The target is a DUF1579 domain-containing protein from Cytophagales.

Target sequence: MINLTGTWEGEYSINEGTEAAPEIHYFTFRMELYDDNGQLGGKAYDLALSDEPSVISGFVEGNNISFIKKYQRLVFEDNGVCFGDDSKEHPDIHYHGEYNLKDNCYQGTWEMLEEEERVGNQEAYDEHYFSGNWLMCKVEYKYQRPGV

Starting minibinder: MSPERFVRILQAFAKAGRLYVYDEDGATEVTAVEREGGELILYLEGAEEPLRIDLSTVRVSRLPPGMLKIKIDDNPGIVIEAYSYNRDNVRVER

Co-folded model of the target and the binder:
Amino acid sequence: MINLTGTWEGEYSINEGTEAAPEIHYFTFRMELYDDNGQLGGKAYDLALSDEPSVISGFVEGNNISFIKKYQRLVFEDNGVCFGDDSKEHPDIHYHGEYNLKDNCYQGTWEMLEEEERVGNQEAYDEHYFSGNWLMCKVEYKYQRPGV
Amino acid sequence: MSPERFVRILQAFAKAGRLYVYDEDGATEVTAVEREGGELILYLEGAEEPLRIDLSTVRVSRLPPGMLKIKIDDNPGIVIEAYSYNRDNVRVER
């Protein structure tokens, strides 16, 4: 059983097209994990987002991994200024996967309940299930790099 | 969220160059957002006429990573998207 403590790099994907005419968008992330006897915690950093990380919590059992990624409120950055919508939390994103011995990576699916709302109406309008794929591999460092 | 807050959020995304209108032909950047009573007004890059939307017809969803997706009851041919991320950093396969 591998200890997952350390740095992982990977990507998750969203099909913005159709099943017959796919258009797959890939988003790169880095994850800093701590593994306490299969209890996972940590932070994830999307390449294109602000420095504020999402929070990771979950578990690993055997070759199986399951975790929740929770973004802070809708946040964006422009010219060093971060701002976003703090009136509602971003939905939790559920990740499930398995270790792939051939590639030495975890891979699997993610899912999220998408909620629509009307402006000025707090009730969910419609609920839709949204999902995609992901993978991550552990980062190995041979020596400390000089400053970038 | 309140109409006032929604408009302020869209104005911030437009000012940052991160608000787009999508249709079958592609994406058009929204360069400014205004409100006139119950109407949302989107000024589009390269267009002489703004897009006018009845706020009561607007539906808002949150998608990863930190994206707003906005749909309009009486104009289902378009989607408005606000991005917390730089779309140039997204790899696309077709």
């Amino acid at each position: 059983m591998i200890n997952l403590t350390g740095t992982w790099e990977g990507e998750y994907s969203i099909n913005e097209g159709t099943e017959a005419a796919p258009e797959i968008h890939y988003f790169t992330f880095r994850m800093e994990l701590y593994d306490d006897n299969g209890q996972l915690g940590g932070k994830a950093y999307d390449l294109a987002l602000s420095d504020e990380p999402s929070v990771i919590s979950g578990f690993v059992e055997g070759n199986n991994i399951s975790f929740i990624k929770k973004y802070q409120r809708l946040v964006f950055e422009d010219n060093g200024v971060c701002f976003g919508d703090d009136s509602k939390e971003h939905p939790d994103i559920h990740y499930h996967g398995e270790y792939n011995l051939k590639d030495n990576c975890y891979q699997g699916t993610w899912e999220m309940l998408e909620e629509e709302e009307r402006v000025g109406n707090q009730e969910a309008y419609d609920e839709h299930y949204f999902s995609g794929n992901w993978l991550m591999c552990k980062v190995e460092y041979k020596y400390q790099r000089p400053g970038v | 969220m309140s109409p006032e807050r929604f408009v302020r959020i869209l104005q911030a995304f437009a000012k940052a160059g991160r608000l787009y209108v999508y249709d079958e032909d592609g994406a058009t950047e929204v360069t400014a957002v205004e409100r006139e009573g119950g109407e949302l007004i989107l000024y589009l890059e390269g267009a002489e006429e703004p897009l006018r939307i009845d706020l009561s017809t607007v539906r808002v969803s949150r998608l990863p990573p930190g994206m707003l997706k906005i749909k309009i009851d009486d104009n289902p041919g378009i989607v408005i998207e606000a991005y917390s991320y730089n779309r140039d950093n997204v790899r696309v396969e077709r």

Every structure and every change in binding described here is a computed prediction, not a measurement.

What happens when K71R exchanges one positive side chain for another on the binder's seventh strand? Predicted binding stays about the same. Arginine keeps lysine's salt bridge to target E116 and also leans on target F130, so either residue seems able to supply the charge. The starting sequence remains the working design, the one each mutant is built from and compared with.

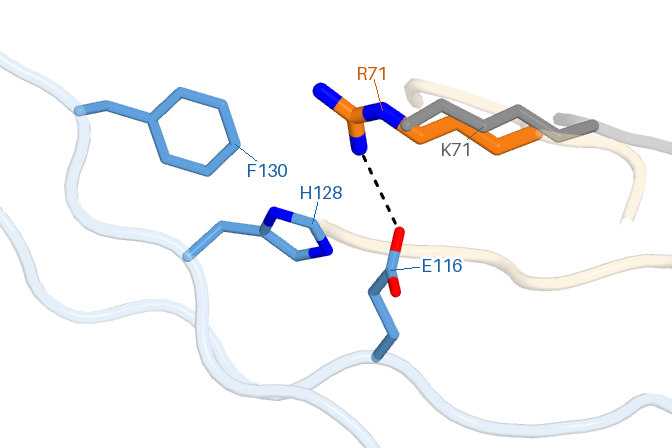
K71R beside target E116, H128 and F130, with the old side chain gray, the new one orange and target residues blue. Here and below, any dashes link polar atoms that lie close in one sampled model; the description keeps to bonds found in a majority of the models.

How does the binder respond to F13D in its first helix, together with L63S in its sixth strand? This mutant is a poorer predicted binder. F13 rests against target F76 and L63 against target F130, whereas aspartate finds no steady partner and serine only grazes target M112. Neighboring helix contacts go too. Lost hydrophobic contact is a likely cause, though the share of each mutation is unknown, and neither is kept.

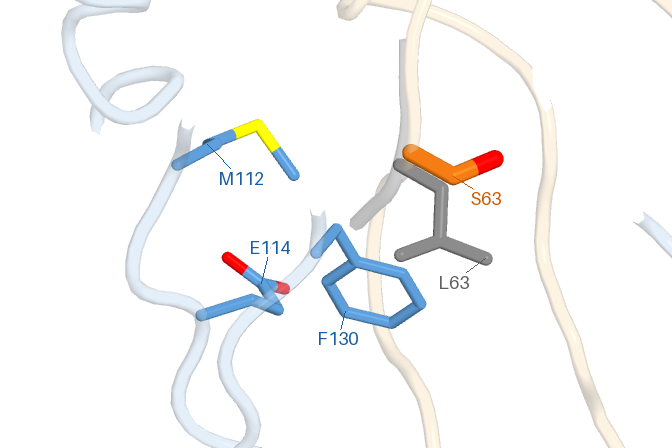
L63S with target M112, E114 and F130.

What about A12M and F13H in that helix, with V58Q in the sixth strand? The predicted effect is strongly negative. Methionine reaches beyond target F83 to F76, E77 and D78, histidine still meets target F76, and Q58 has a backbone hydrogen bond to target V119 in place of valine's packing. Elsewhere, binder R5 loses its salt bridge to target D85, and binder S61 its hydrogen bond to target E114. These losses may outweigh the added contact, and the set is dropped.

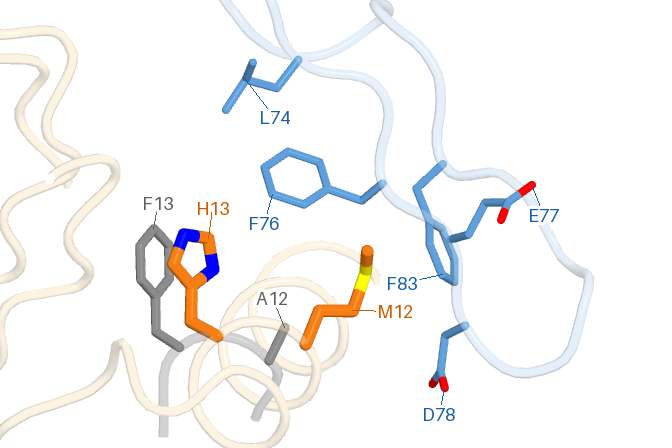
A12M and F13H with target L74, F76, E77, D78 and F83.

What follows if A16L in the helix joins V90A and R91M in the binder's C-terminal loop? Together they are predicted to impair binding. R91 forms a salt bridge with target E11 and a backbone hydrogen bond with target Y26, but methionine merely brushes target H25 and Y26. A90 keeps target F27 and loses H25, while L16 lacks even alanine's faint contact with target D78. A loosened tail is a plausible explanation, and the working design stands.

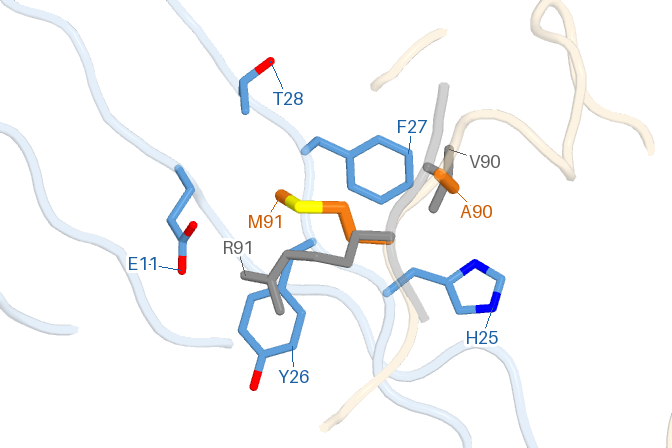
R91M and V90A with target E11, H25, Y26, F27 and T28.

What would you expect from E29R in the second strand and P65L in the loop after the sixth? The pair is predicted to improve binding. Proline touches target Y12, F27 and L49. Leucine keeps these, extends to target D46 and Y71, and hydrogen-bonds to Y71 through its backbone. Position 29 has no steady target contact before or after, so fuller occupation of this largely hydrophobic pocket is the likelier reason, although P65L is not tested alone. Both mutations enter the working design.

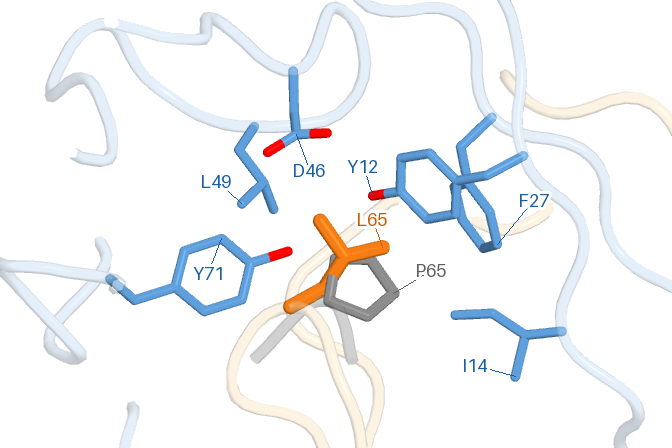
P65L with target Y12, I14, F27, D46, L49 and Y71.

What does E81Y do on the eighth strand? It gives a better predicted binder. The glutamate sits close to target E16, negative charge against negative charge. Tyrosine lies against target E16 and G17 and preserves the hydrogen bond to the G17 backbone, while binder Y83 and Y85 gain hydrogen bonds to E16. The gain belongs to this single mutation, probably through relieved repulsion and added packing, and it is carried forward.

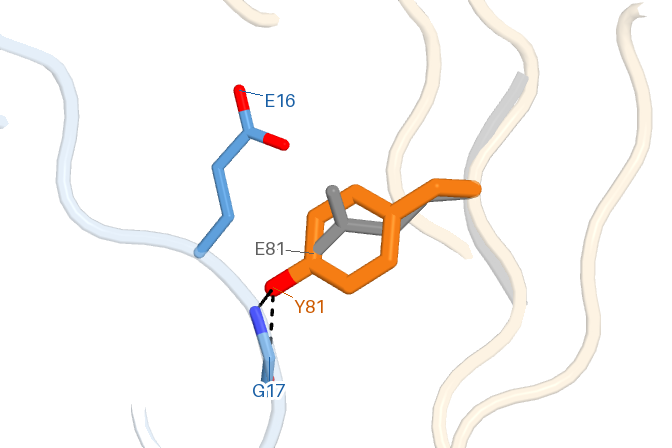
E81Y with target E16 and G17.

How do R59D and K71Y, on the sixth and seventh strands, play out? They are predicted to impair binding severely. In the working design, R59 and K71 both form salt bridges with target E116. The mutant cannot be placed reliably on the target, so its contacts are unknown. Removing both positive partners of E116 and putting an acid nearby could account for that. Neither mutation is retained.

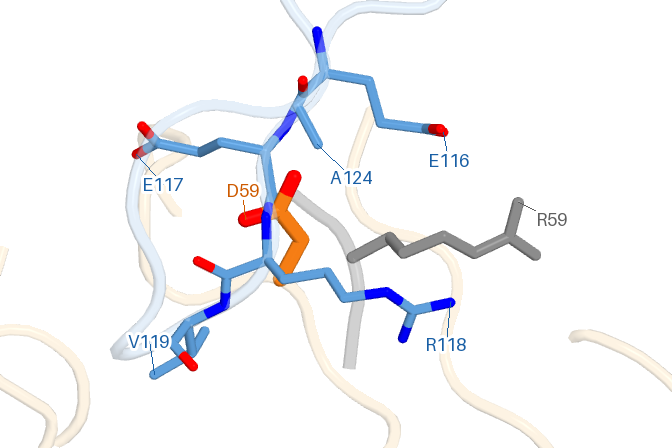
R59D laid onto the earlier design's pose, with target E116, E117, R118, V119 and A124.

And N75D, which adds a negative charge to a binder loop? The predicted effect is essentially neutral. Neither asparagine nor aspartate makes steady contact with the target, which fits that indifference. A backbone hydrogen bond between binder V58 and target V119 disappears without evident cost, and the working design keeps N75.

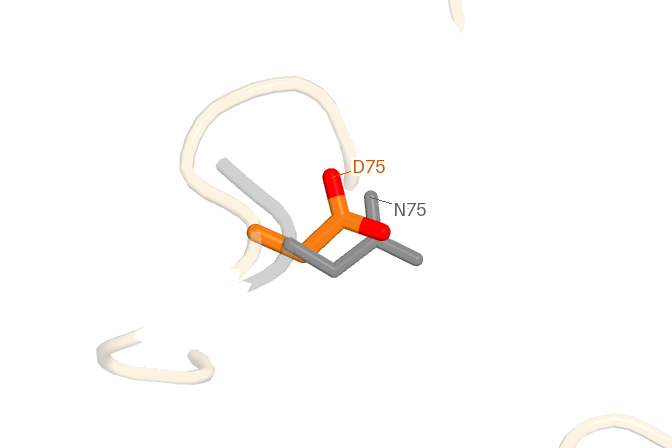
N75D, with no target residue near enough to be drawn.

What comes of combining P64H in the sixth strand with the loop mutations S84V and Y85M? The predicted effect is positive. Histidine retains proline's contacts with target I14, I93 and W110, and exchanges M112 for Y12 and Y71. Valine meets target F76 as serine does, but with a more hydrophobic surface. Methionine stays on target F27, giving up tyrosine's hydrogen bonds to target E16 and H25. Nearby, binder L65 leaves target F27 and L49 and gains F76. No one mutation can be credited, and all three join the working design.

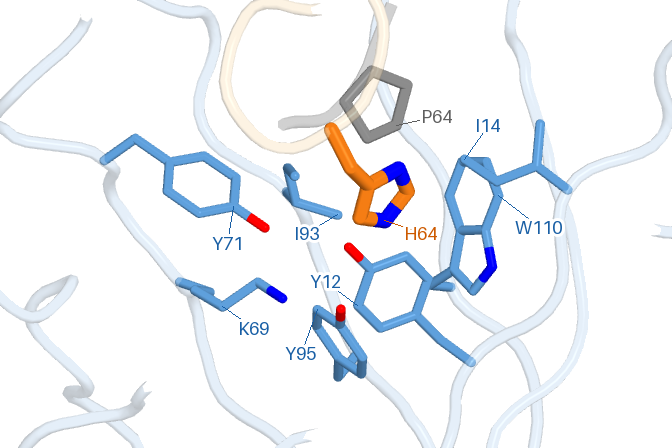
P64H with target Y12, I14, K69, Y71, I93, Y95 and W110.

Suppose V79Y on the eighth strand comes with V84D: what then? The mutant is a far poorer predicted binder. V79 only skims target G17 and T18, while tyrosine meets target E16 and hydrogen-bonds to E23 and H25. Position 84 leaves target F76 for L49 and S50, the whole binder shifts, and its R5 loses salt bridges to target D85 and D86. A charge may be unwelcome beside F76, or the bulky tyrosine may push the binder aside. Both are discarded.

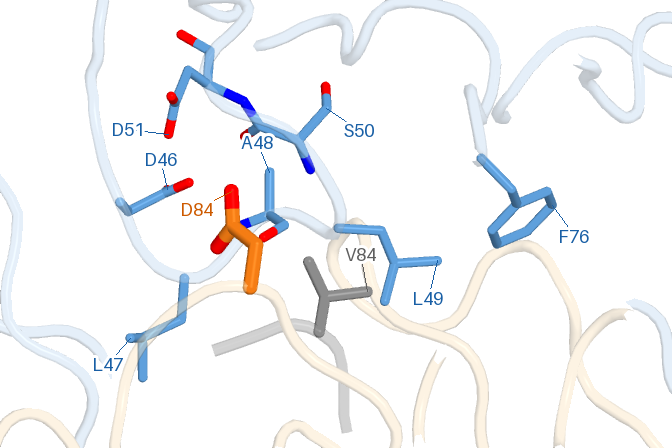
V84D with target D46, L47, A48, L49, S50, D51 and F76.

What if F6V shrinks a side chain in the first helix while E93W enlarges one in the tail? The predicted effect is sharply negative. F6 normally lies against target V119, and E93 hydrogen-bonds to target Y26 and pairs backbones with target I24. No dependable arrangement emerges for the mutant, so there are no new contacts to inspect. Either site could be responsible, and the working design is unchanged.

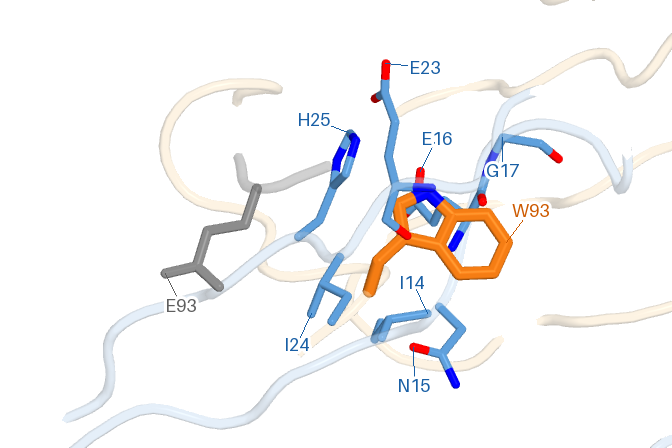
E93W laid onto the earlier design's pose, with target I14, N15, E16, G17, E23, I24 and H25.

Where does H64P, a return to proline, lead when paired with L65M? It leads to a better predicted binder. Proline again sits among target I14, I93, W110 and M112. Leucine at this stage touches target D46, Y71 and F76. Methionine gives up F76 but recovers Y12, F27, L49 and the backbone hydrogen bond to Y71. Its flexible chain may suit the pocket, or removing histidine may free room there. Both mutations are adopted, a reminder that a residue arriving in a favorable group need not be worth keeping.

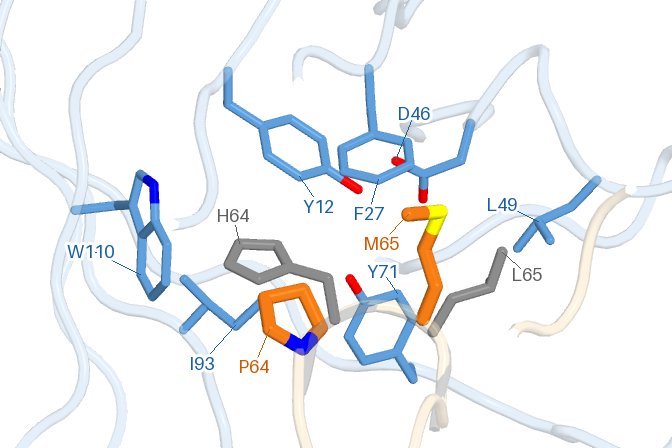
H64P and L65M with target Y12, F27, D46, L49, Y71, I93 and W110.

How about L55I and S56A, in the loop before the sixth strand? Predicted binding hardly moves. Isoleucine turns a glancing contact with target V119 into a fuller one, while position 56 loses its backbone hydrogen bond to target R118. The two may cancel, or neither may matter much, and they are not carried forward.

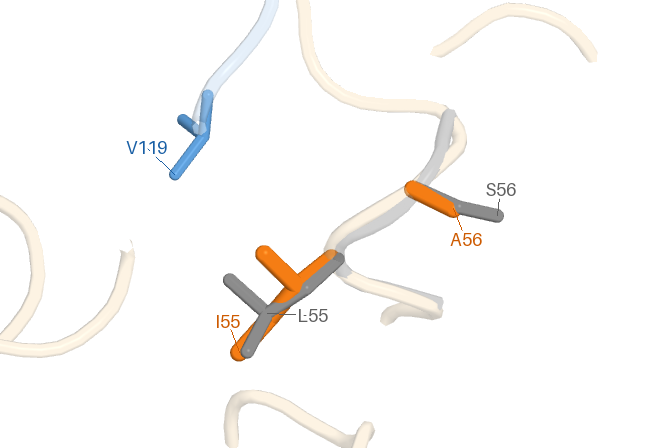
S56A and L55I with target V119.

What is the result of F13R in the helix, plus R91K and R94Y in the tail? This is a much poorer predicted binder. In the working design, F13 now rests on target F83 and G84, while R91 and R94 form salt bridges with target E11 and E23, respectively. The mutant's placement is too uncertain to yield contacts. A charge at an aromatic patch and a missing partner for E23 are both possible causes, and all three mutations are left behind.

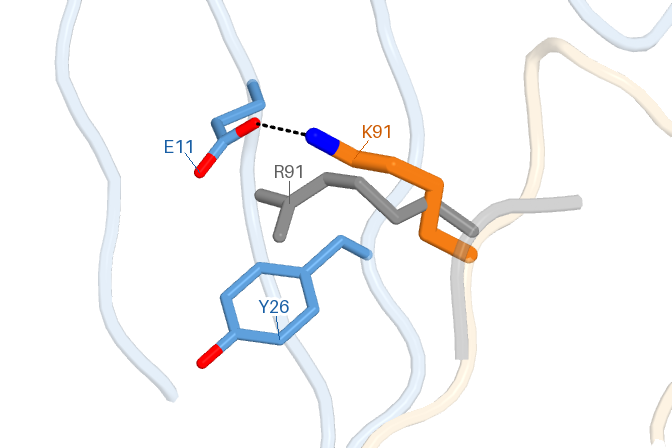
R91K with target E11 and Y26.

What happens with R91H and V92A, side by side in the tail? They are predicted to impair binding. Histidine hydrogen-bonds to target E23, but arginine's salt bridge to target E11 and backbone pairing with target Y26 are gone. Alanine keeps none of valine's packing against target E23 and H25. The tail appears to lose part of its grip on the target strand, and the mutant is set aside.

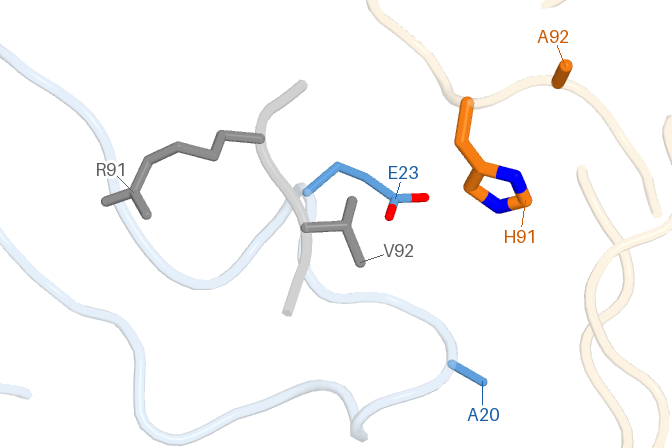
R91H and V92A with target A20 and E23, the old binder laid onto the new pose.

The best design overall carries E29R, P65M, E81Y, S84V and Y85M, and is a far better predicted binder than the start, with a confidently modelled interface.

Final sequence: MSPERFVRILQAFAKAGRLYVYDEDGATRVTAVEREGGELILYLEGAEEPLRIDLSTVRVSRLPMGMLKIKIDDNPGIVIYAYVMNRDNVRVER

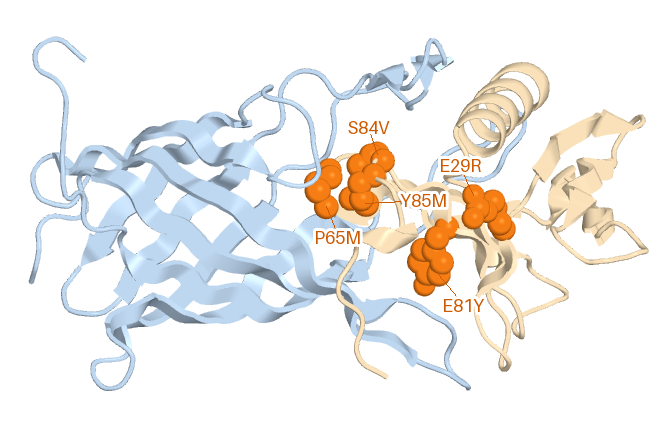
The whole final complex, with the target pale blue, the binder pale orange and side chains that differ from the start as orange spheres.

So what does this target want from a binder? The predictions favor a long hydrophobic side chain at binder position 65, in the pocket lined by target Y12, F27, L49 and Y71, with P64 and M65 the best pairing tried. Beside target E16, they prefer tyrosine to an acid at position 81, the one gain traced to a single mutation. They also favor designs with nonpolar residues at binder positions 13, 63, 84 and 85, facing target F83, F130, F76 and F27, respectively, and with F6 against target V119.

Around these contacts, the favored designs meet the target's acids with positive charge: binder R59 and lysine or arginine at 71 for E116, R91 for E11, and R94 for E23. They also keep binder V90, V92 and E93 along the target strand from E23 to F27. The changes to avoid, judging from mutations made in groups, are polar or charged replacements at 13 and 63, an acid at 59 or 84, added bulk at 79, and trimming the side chains that hold the tail in place.